The binder covers a surface of β-strands and neighbouring loops on a Glyoxalase/Bleomycin resistance-like N-terminal domain-containing protein, where hydrophobic side chains lie among polar ones. A structure prediction model supplies every structure and binding outcome here; nothing is measured.

Target sequence: MPRVSHFDIPVDDPARAQKFYEEVFDWKFDKWDGPMDYWLVKTGDDEPGINGGLSKRIPGQMGITNTINVPSVDEFTKKVIEKGGQLIVPKIAISKIGWFAQCMDTEGNAFGIIEMNEKAE

Starting binder, a 119-residue nanobody: EVQLVESGGGLVQAGGSLRLSCAASGFTFSDVGMGWYRQAPGKQRVVVASIFKDGTTYYPDSVKGRFTISRDNAKNTVYLQMNSLKPEDTAVYYCAKLELVGFTFPLHWGQGTQVTVSS

Co-folded model of the target and the binder:
Amino acid sequence: MPRVSHFDIPVDDPARAQKFYEEVFDWKFDKWDGPMDYWLVKTGDDEPGINGGLSKRIPGQMGITNTINVPSVDEFTKKVIEKGGQLIVPKIAISKIGWFAQCMDTEGNAFGIIEMNEKAE
Amino acid sequence: EVQLVESGGGLVQAGGSLRLSCAASGFTFSDVGMGWYRQAPGKQRVVVASIFKDGTTYYPDSVKGRFTISRDNAKNTVYLQMNSLKPEDTAVYYCAKLELVGFTFPLHWGQGTQVTVSS
């Protein structure tokens, strides 16, 4: 069953936003070693919930985006288009994690779909 | 610091051809994908071609077979060859940098170039 497995929060001030979420909800942040500033967001340990990410906002990023786990990015990309959505960024490998595509729903909201596959190159 | 400058738009008759260029600077061009998008008046910006760093491409059905995206990493430039143009191809065309940040592609846009296809 496709379910949301990741969220991404664009922020203007990463330190201010991280402090807010740490103080209100006791969320934890681990900075990812990449070319752009990105923090992994841990919202819990062993309890049901989802984790996410936080990054510096750039022009065009409006709000939180969700990523939905799907059994097949190819199949679900076709379904998204058939049901009135759009493909914005076609299928690409996220190395050692899976296959990812970025879509837009009928309301103009961006979201991701991901097919987990640790052999994605 | 990211700069994307589209050029090559103009007025063309239906059935004609046009080649768009996008000059990129402020990032390592060969490390990222590039895409062409278009926006007709009153409509959302939609993808018309993508090219990834490994050279794989994507086209939606509406332009497949008519449009060809290519890149020249030595010149930091991405191109869109548009053939068999139709009036419904009339739009402002934008190039975009496709770089994954976590599980999102925050799209950086150029200023756009107008393409008008007359019947």

Numbering is sequential along each chain, not by an antibody scheme. At the start, the binder's CDR2 loop rests around target P90, while its CDR3 loop stretches from target I92 and F100 to H6, M36 and I58. Binder framework residues Y37 and Q44 hydrogen-bond to the target's I88 backbone and Q86, respectively. Each variant is made from the working design, the best so far, and compared with it.

Problem: Should Y to W at position 58 and F to W at position 105 go into affinity maturation?

Solution: No; together they are predicted to undermine binding severely. Beforehand, Y58 in CDR2 touches target L87 and P90, and F105 in CDR3 touches target V89, I92 and F100. The variant cannot be placed reliably, so contacts cannot explain the loss. The starting design stays.

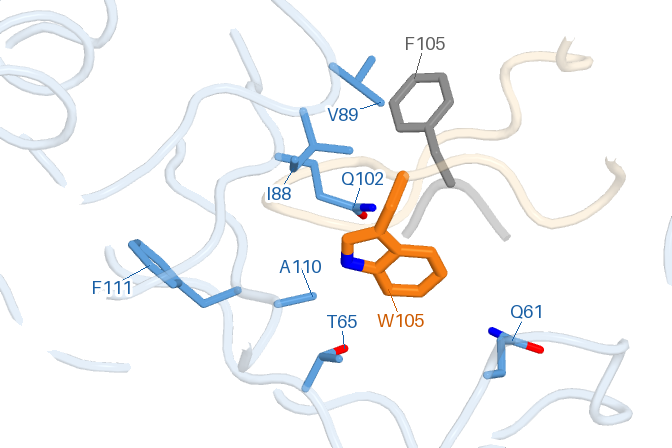
F to W at position 105 is laid onto the earlier pose, old side chain gray and new orange, with target residues including V89 and Q102 in blue. In every panel, a dashed line is a polar contact in that particular model; the text counts only contacts that most of the models share.

Problem: Do S to T at position 50 and Y to W at position 58 bring stronger binding?

Solution: Yes, stronger binding is predicted, and this becomes the working design. Both CDR2 positions keep their partners: target P90 for position 50, and target L87 and P90 for position 58. Binder E99 also gains contact with target M36. The larger side chains may cover the proline more fully, though neither can be credited alone.

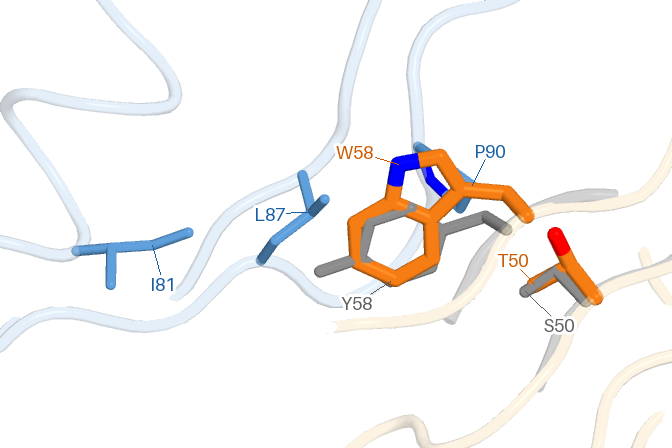
S to T at position 50 and Y to W at position 58 appear with target I81, L87 and P90.

Problem: How do L to K at position 98 and L to I at position 107 alter the interaction?

Solution: The predicted interaction is greatly diminished, and both are dropped. These CDR3 positions only graze the target before and after, but binder F105 loses its backbone hydrogen bond to target Q102, and binder L100 leaves target F100. A charge beside hydrophobic target I88 and V89 may unsettle the loop.

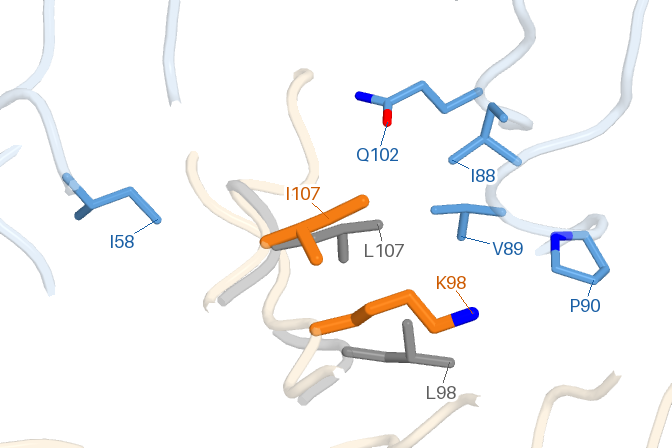
L to K at position 98 and L to I at position 107 appear with target I88, V89 and Q102.

Problem: Should P to V at position 106 be carried forward?

Solution: Yes; it is predicted to boost binding and joins the working design. In CDR3, the proline touches target I58, while valine also reaches target Q61. Some packing is lost elsewhere, but hydrogen bonds form from the binder's F103 backbone to target D8 and from binder T104 to target T65. Removing the rigid proline may let the loop settle against these polar partners.

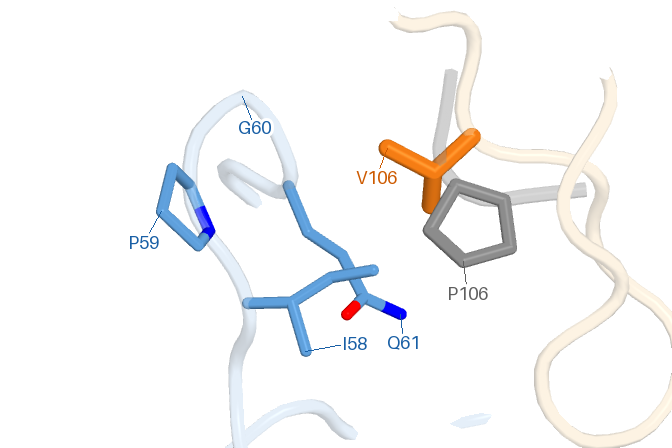
P to V at position 106 appears with target I58, P59, G60 and Q61.

Problem: Do T to S at position 56 and F to L at position 103 strengthen binding?

Solution: Yes, modelled binding is stronger, and both are kept. Position 56 in CDR2 makes no lasting contact either way. In CDR3, L103 retains target H6, I94 and F100 and the backbone bond to D8, trading target I97 and I114 for T67. Leucine may fit this patch better, although its effect is not isolated.

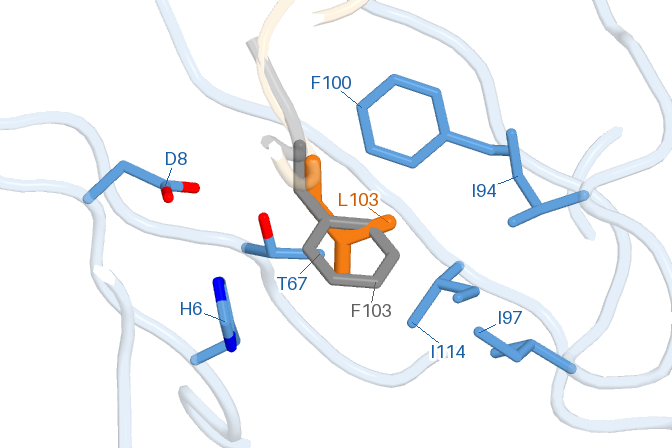
F to L at position 103 appears with target H6, D8, T67, I94 and F100.

Problem: How does L to Y at position 103 alter the interaction?

Solution: The computed interaction is diminished, so leucine stays. Tyrosine reaches target I97 and I114 but gives up T67, F100 and the backbone bond to D8. Its longer, hydroxyl-tipped ring probably sits differently in the patch.

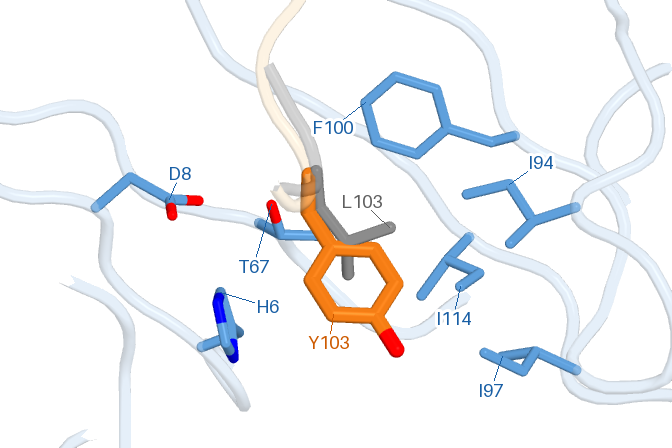
L to Y at position 103 appears with target H6, D8, I97 and I114.

Problem: Should V to I at position 101 go into affinity maturation?

Solution: It is optional; predicted binding is about the same, and the working design keeps valine. This CDR3 residue touches target M36 either way, and isoleucine adds target I58. The extra hydrophobic contact apparently offers little.

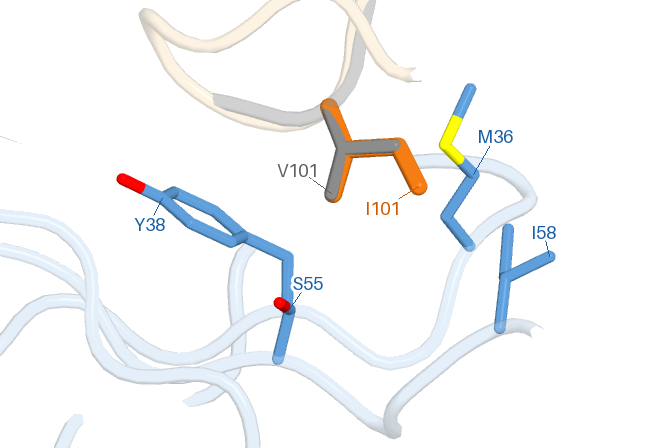
V to I at position 101 appears with target M36, Y38 and I58.

Problem: Do T to S at position 50 and V to P at position 106 bring stronger binding?

Solution: No, predicted binding weakens, and neither reversion is kept. Position 50 still touches target P90. Proline adds target Q61 to I58, yet binder T104 loses its hydrogen bond to target T65. That bond arrives with valine and now leaves with it, suggesting that it matters more than touching Q61.

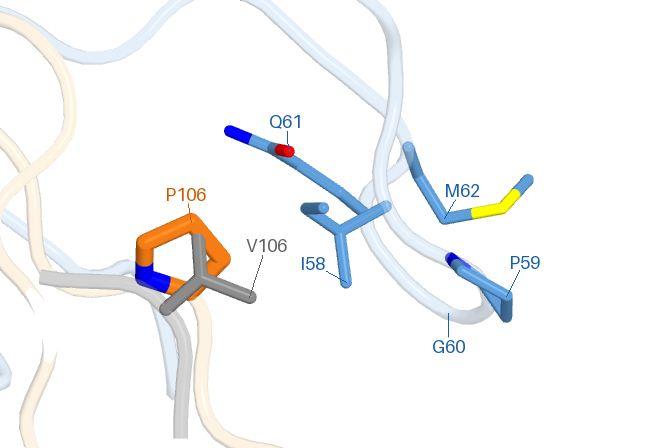
V to P at position 106 appears with target I58, G60 and Q61.

Problem: How do L to Y at position 103 and F to M at position 105 affect the interaction?

Solution: The modelled interaction is much weaker, and both are discarded. Each position loses contact with target F100, and their backbone bonds to target D8 and Q102 disappear, as does binder T104's bond to target T65. Flexible methionine may brace the loop less well than a ring, compounding the cost of tyrosine.

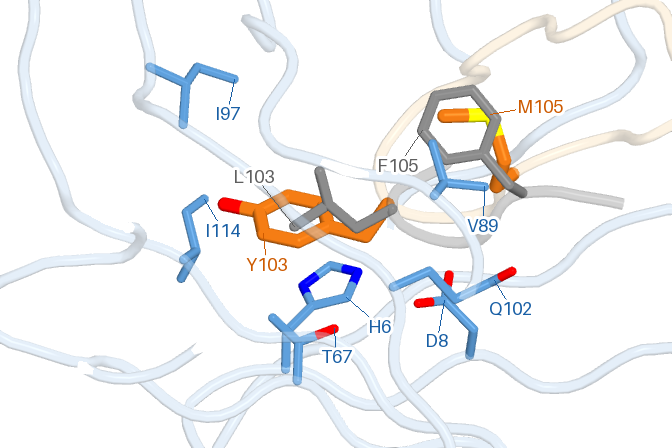
L to Y at position 103 and F to M at position 105 appear with target H6, D8, V89 and Q102.

Problem: Should L to N at position 103 be carried forward?

Solution: No; it is expected to undermine binding badly. Asparagine keeps only target H6, losing T67, I94, F100 and the backbone bond to D8. Since it is close to leucine in size, its polarity is the likely difficulty.

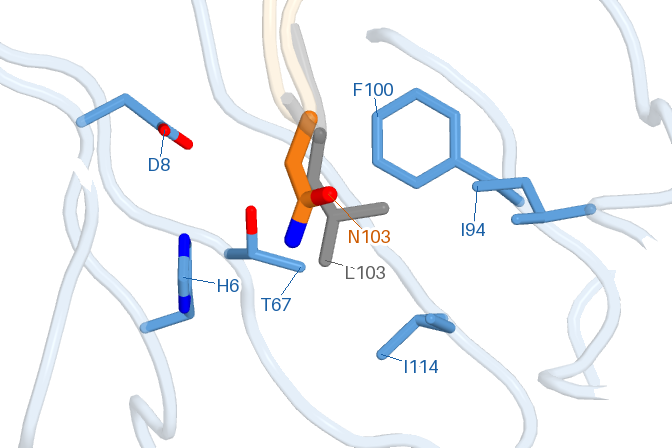
L to N at position 103 appears with target H6, I94 and F100.

Problem: Do E to Q at position 99 and H to W at position 108 strengthen binding?

Solution: No; predicted binding roughly matches the working design, which stays unchanged. In CDR3, position 99 still only brushes target M36 and I58. Tryptophan rests against target I58, which histidine merely skims, but the pair shows no net benefit.

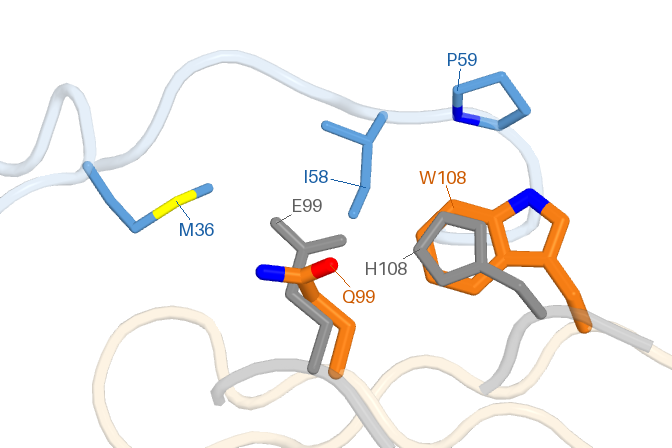
E to Q at position 99 and H to W at position 108 appear with target M36, I58 and P59.

Problem: How do E to L at position 99 and F to W at position 105 alter the interaction?

Solution: The predicted interaction is enhanced, and both enter the working design. Position 99 remains marginal to the interface. Binder W105 keeps phenylalanine's contacts with target V89, I92, F100 and Q102, including the backbone bond, while binder L100 regains target F100. A broader ring or the removal of a charge may help. Binder W58 and W105 fare badly together in the first variant, so their effect appears to depend on the surrounding sequence.

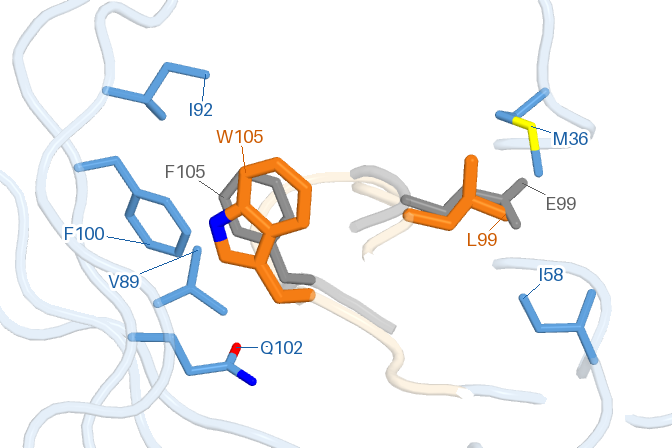
E to L at position 99 and F to W at position 105 appear with target M36, V89, F100 and Q102.

Problem: Should V to E at position 101 go into affinity maturation?

Solution: No; computed binding falls sharply. Valine now only skirts target M36, S55, I58 and Q61. Glutamate lies against target M36, but binder L103 loses its backbone bond to target D8, and binder V106 leaves target G60 and Q61. A charge beside methionine may displace the loop.

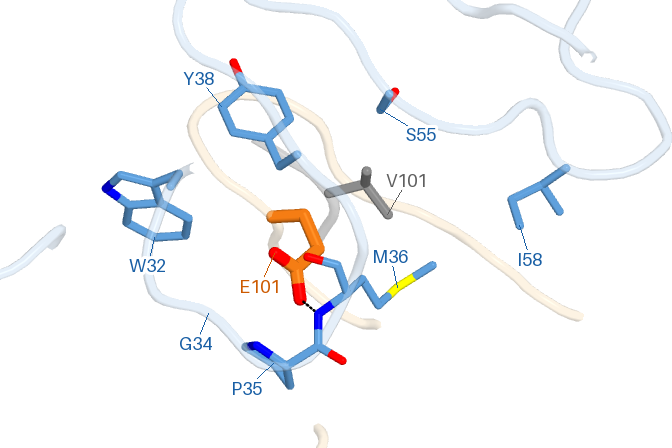
V to E at position 101 appears with target M36, Y38, S55 and I58.

Problem: Do G to E at position 102 and V to T at position 106 bring stronger binding?

Solution: No, predicted binding weakens greatly, and both are dropped. Beforehand, G102 in CDR3 lightly touches target D8 and Y38, and binder V106 contacts target I58, G60 and Q61. No dependable pose emerges for the variant, so repulsion from target D8 and lost glycine flexibility remain guesses.

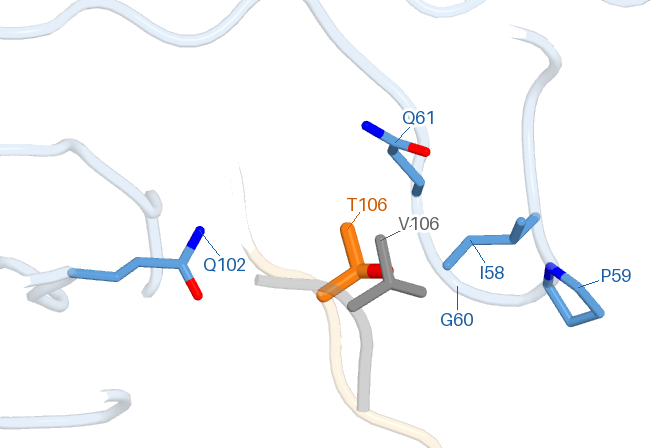
V to T at position 106 appears with target I58, G60 and Q61.

Problem: How does L to H at position 103 change the interaction?

Solution: The modelled interaction is greatly diminished, so leucine stays. Histidine hydrogen-bonds to target H6 and keeps target F100 and the backbone bond to D8, but loses T67 and I94. The new polar bond apparently cannot replace leucine's packing.

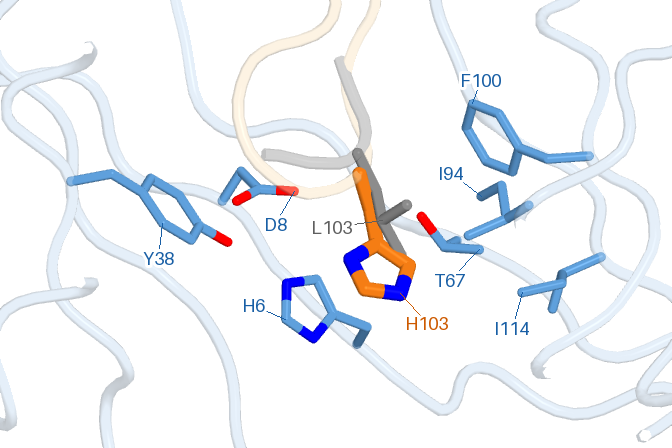
L to H at position 103 appears with target H6, D8, T67 and I94.

Problem: Should V to W at position 101 and W to F at position 105 be carried forward?

Solution: No; together they are predicted to undermine binding heavily. Binder W101 replaces valine's light touches with packing against target M36 and I58 and a hydrogen bond to the target's K56 backbone. Binder F105 keeps its bond to target Q102 but stops packing against it. Binder L100 also leaves target F100, and binder L103 loses its bond to target D8. Either mutation could be shifting the loop.

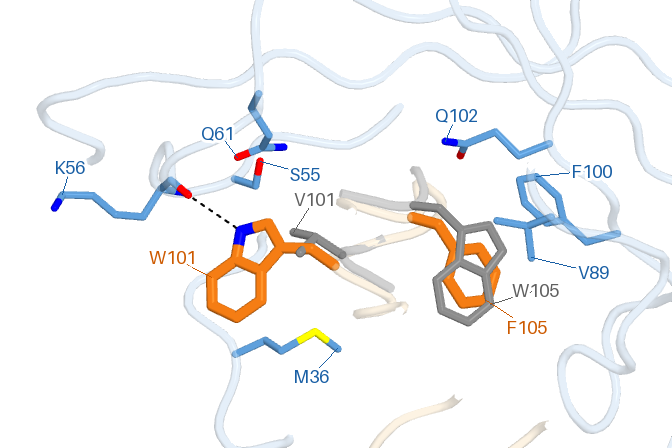
V to W at position 101 and W to F at position 105 appear with target M36, K56, F100 and Q102.

The best design overall carries T50, S56, W58, L99, L103, W105 and V106, and is predicted to bind far better than the starting nanobody.

Final sequence: EVQLVESGGGLVQAGGSLRLSCAASGFTFSDVGMGWYRQAPGKQRVVVATIFKDGSTWYPDSVKGRFTISRDNAKNTVYLQMNSLKPEDTAVYYCAKLLLVGLTWVLHWGQGTQVTVSS

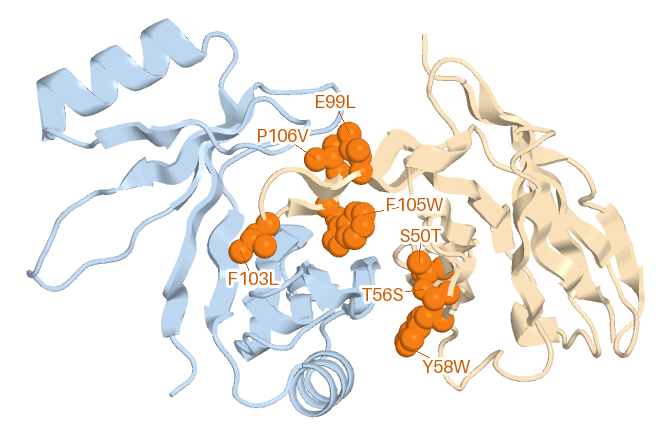
The final complex shows the target in pale blue and the binder in pale orange, with side chains that differ from the start as orange spheres.

The predictions favor a CDR3 that combines hydrophobic packing with hydrogen bonds to target D8, T65 and Q102. Binder position 103 does best with nonpolar leucine against target H6, T67, I94 and F100. Binder T104 supplies polar bonds, an aromatic ring at 105 covers target V89, I92 and F100, and valine at 106 meets the target loop around I58. In CDR2, T50 and the aromatic F52 and W58 surround target P90, while framework Y37 and Q44 hold their hydrogen bonds alongside.

The predictions disfavor tyrosine, asparagine or histidine at binder position 103, glutamate at 101 and proline at 106. Binder K98, W101, E102, M105 and T106 are also suspect, although each appears only alongside another mutation. Above all, avoid gaining a local contact at the expense of CDR3's existing packing and hydrogen bonds.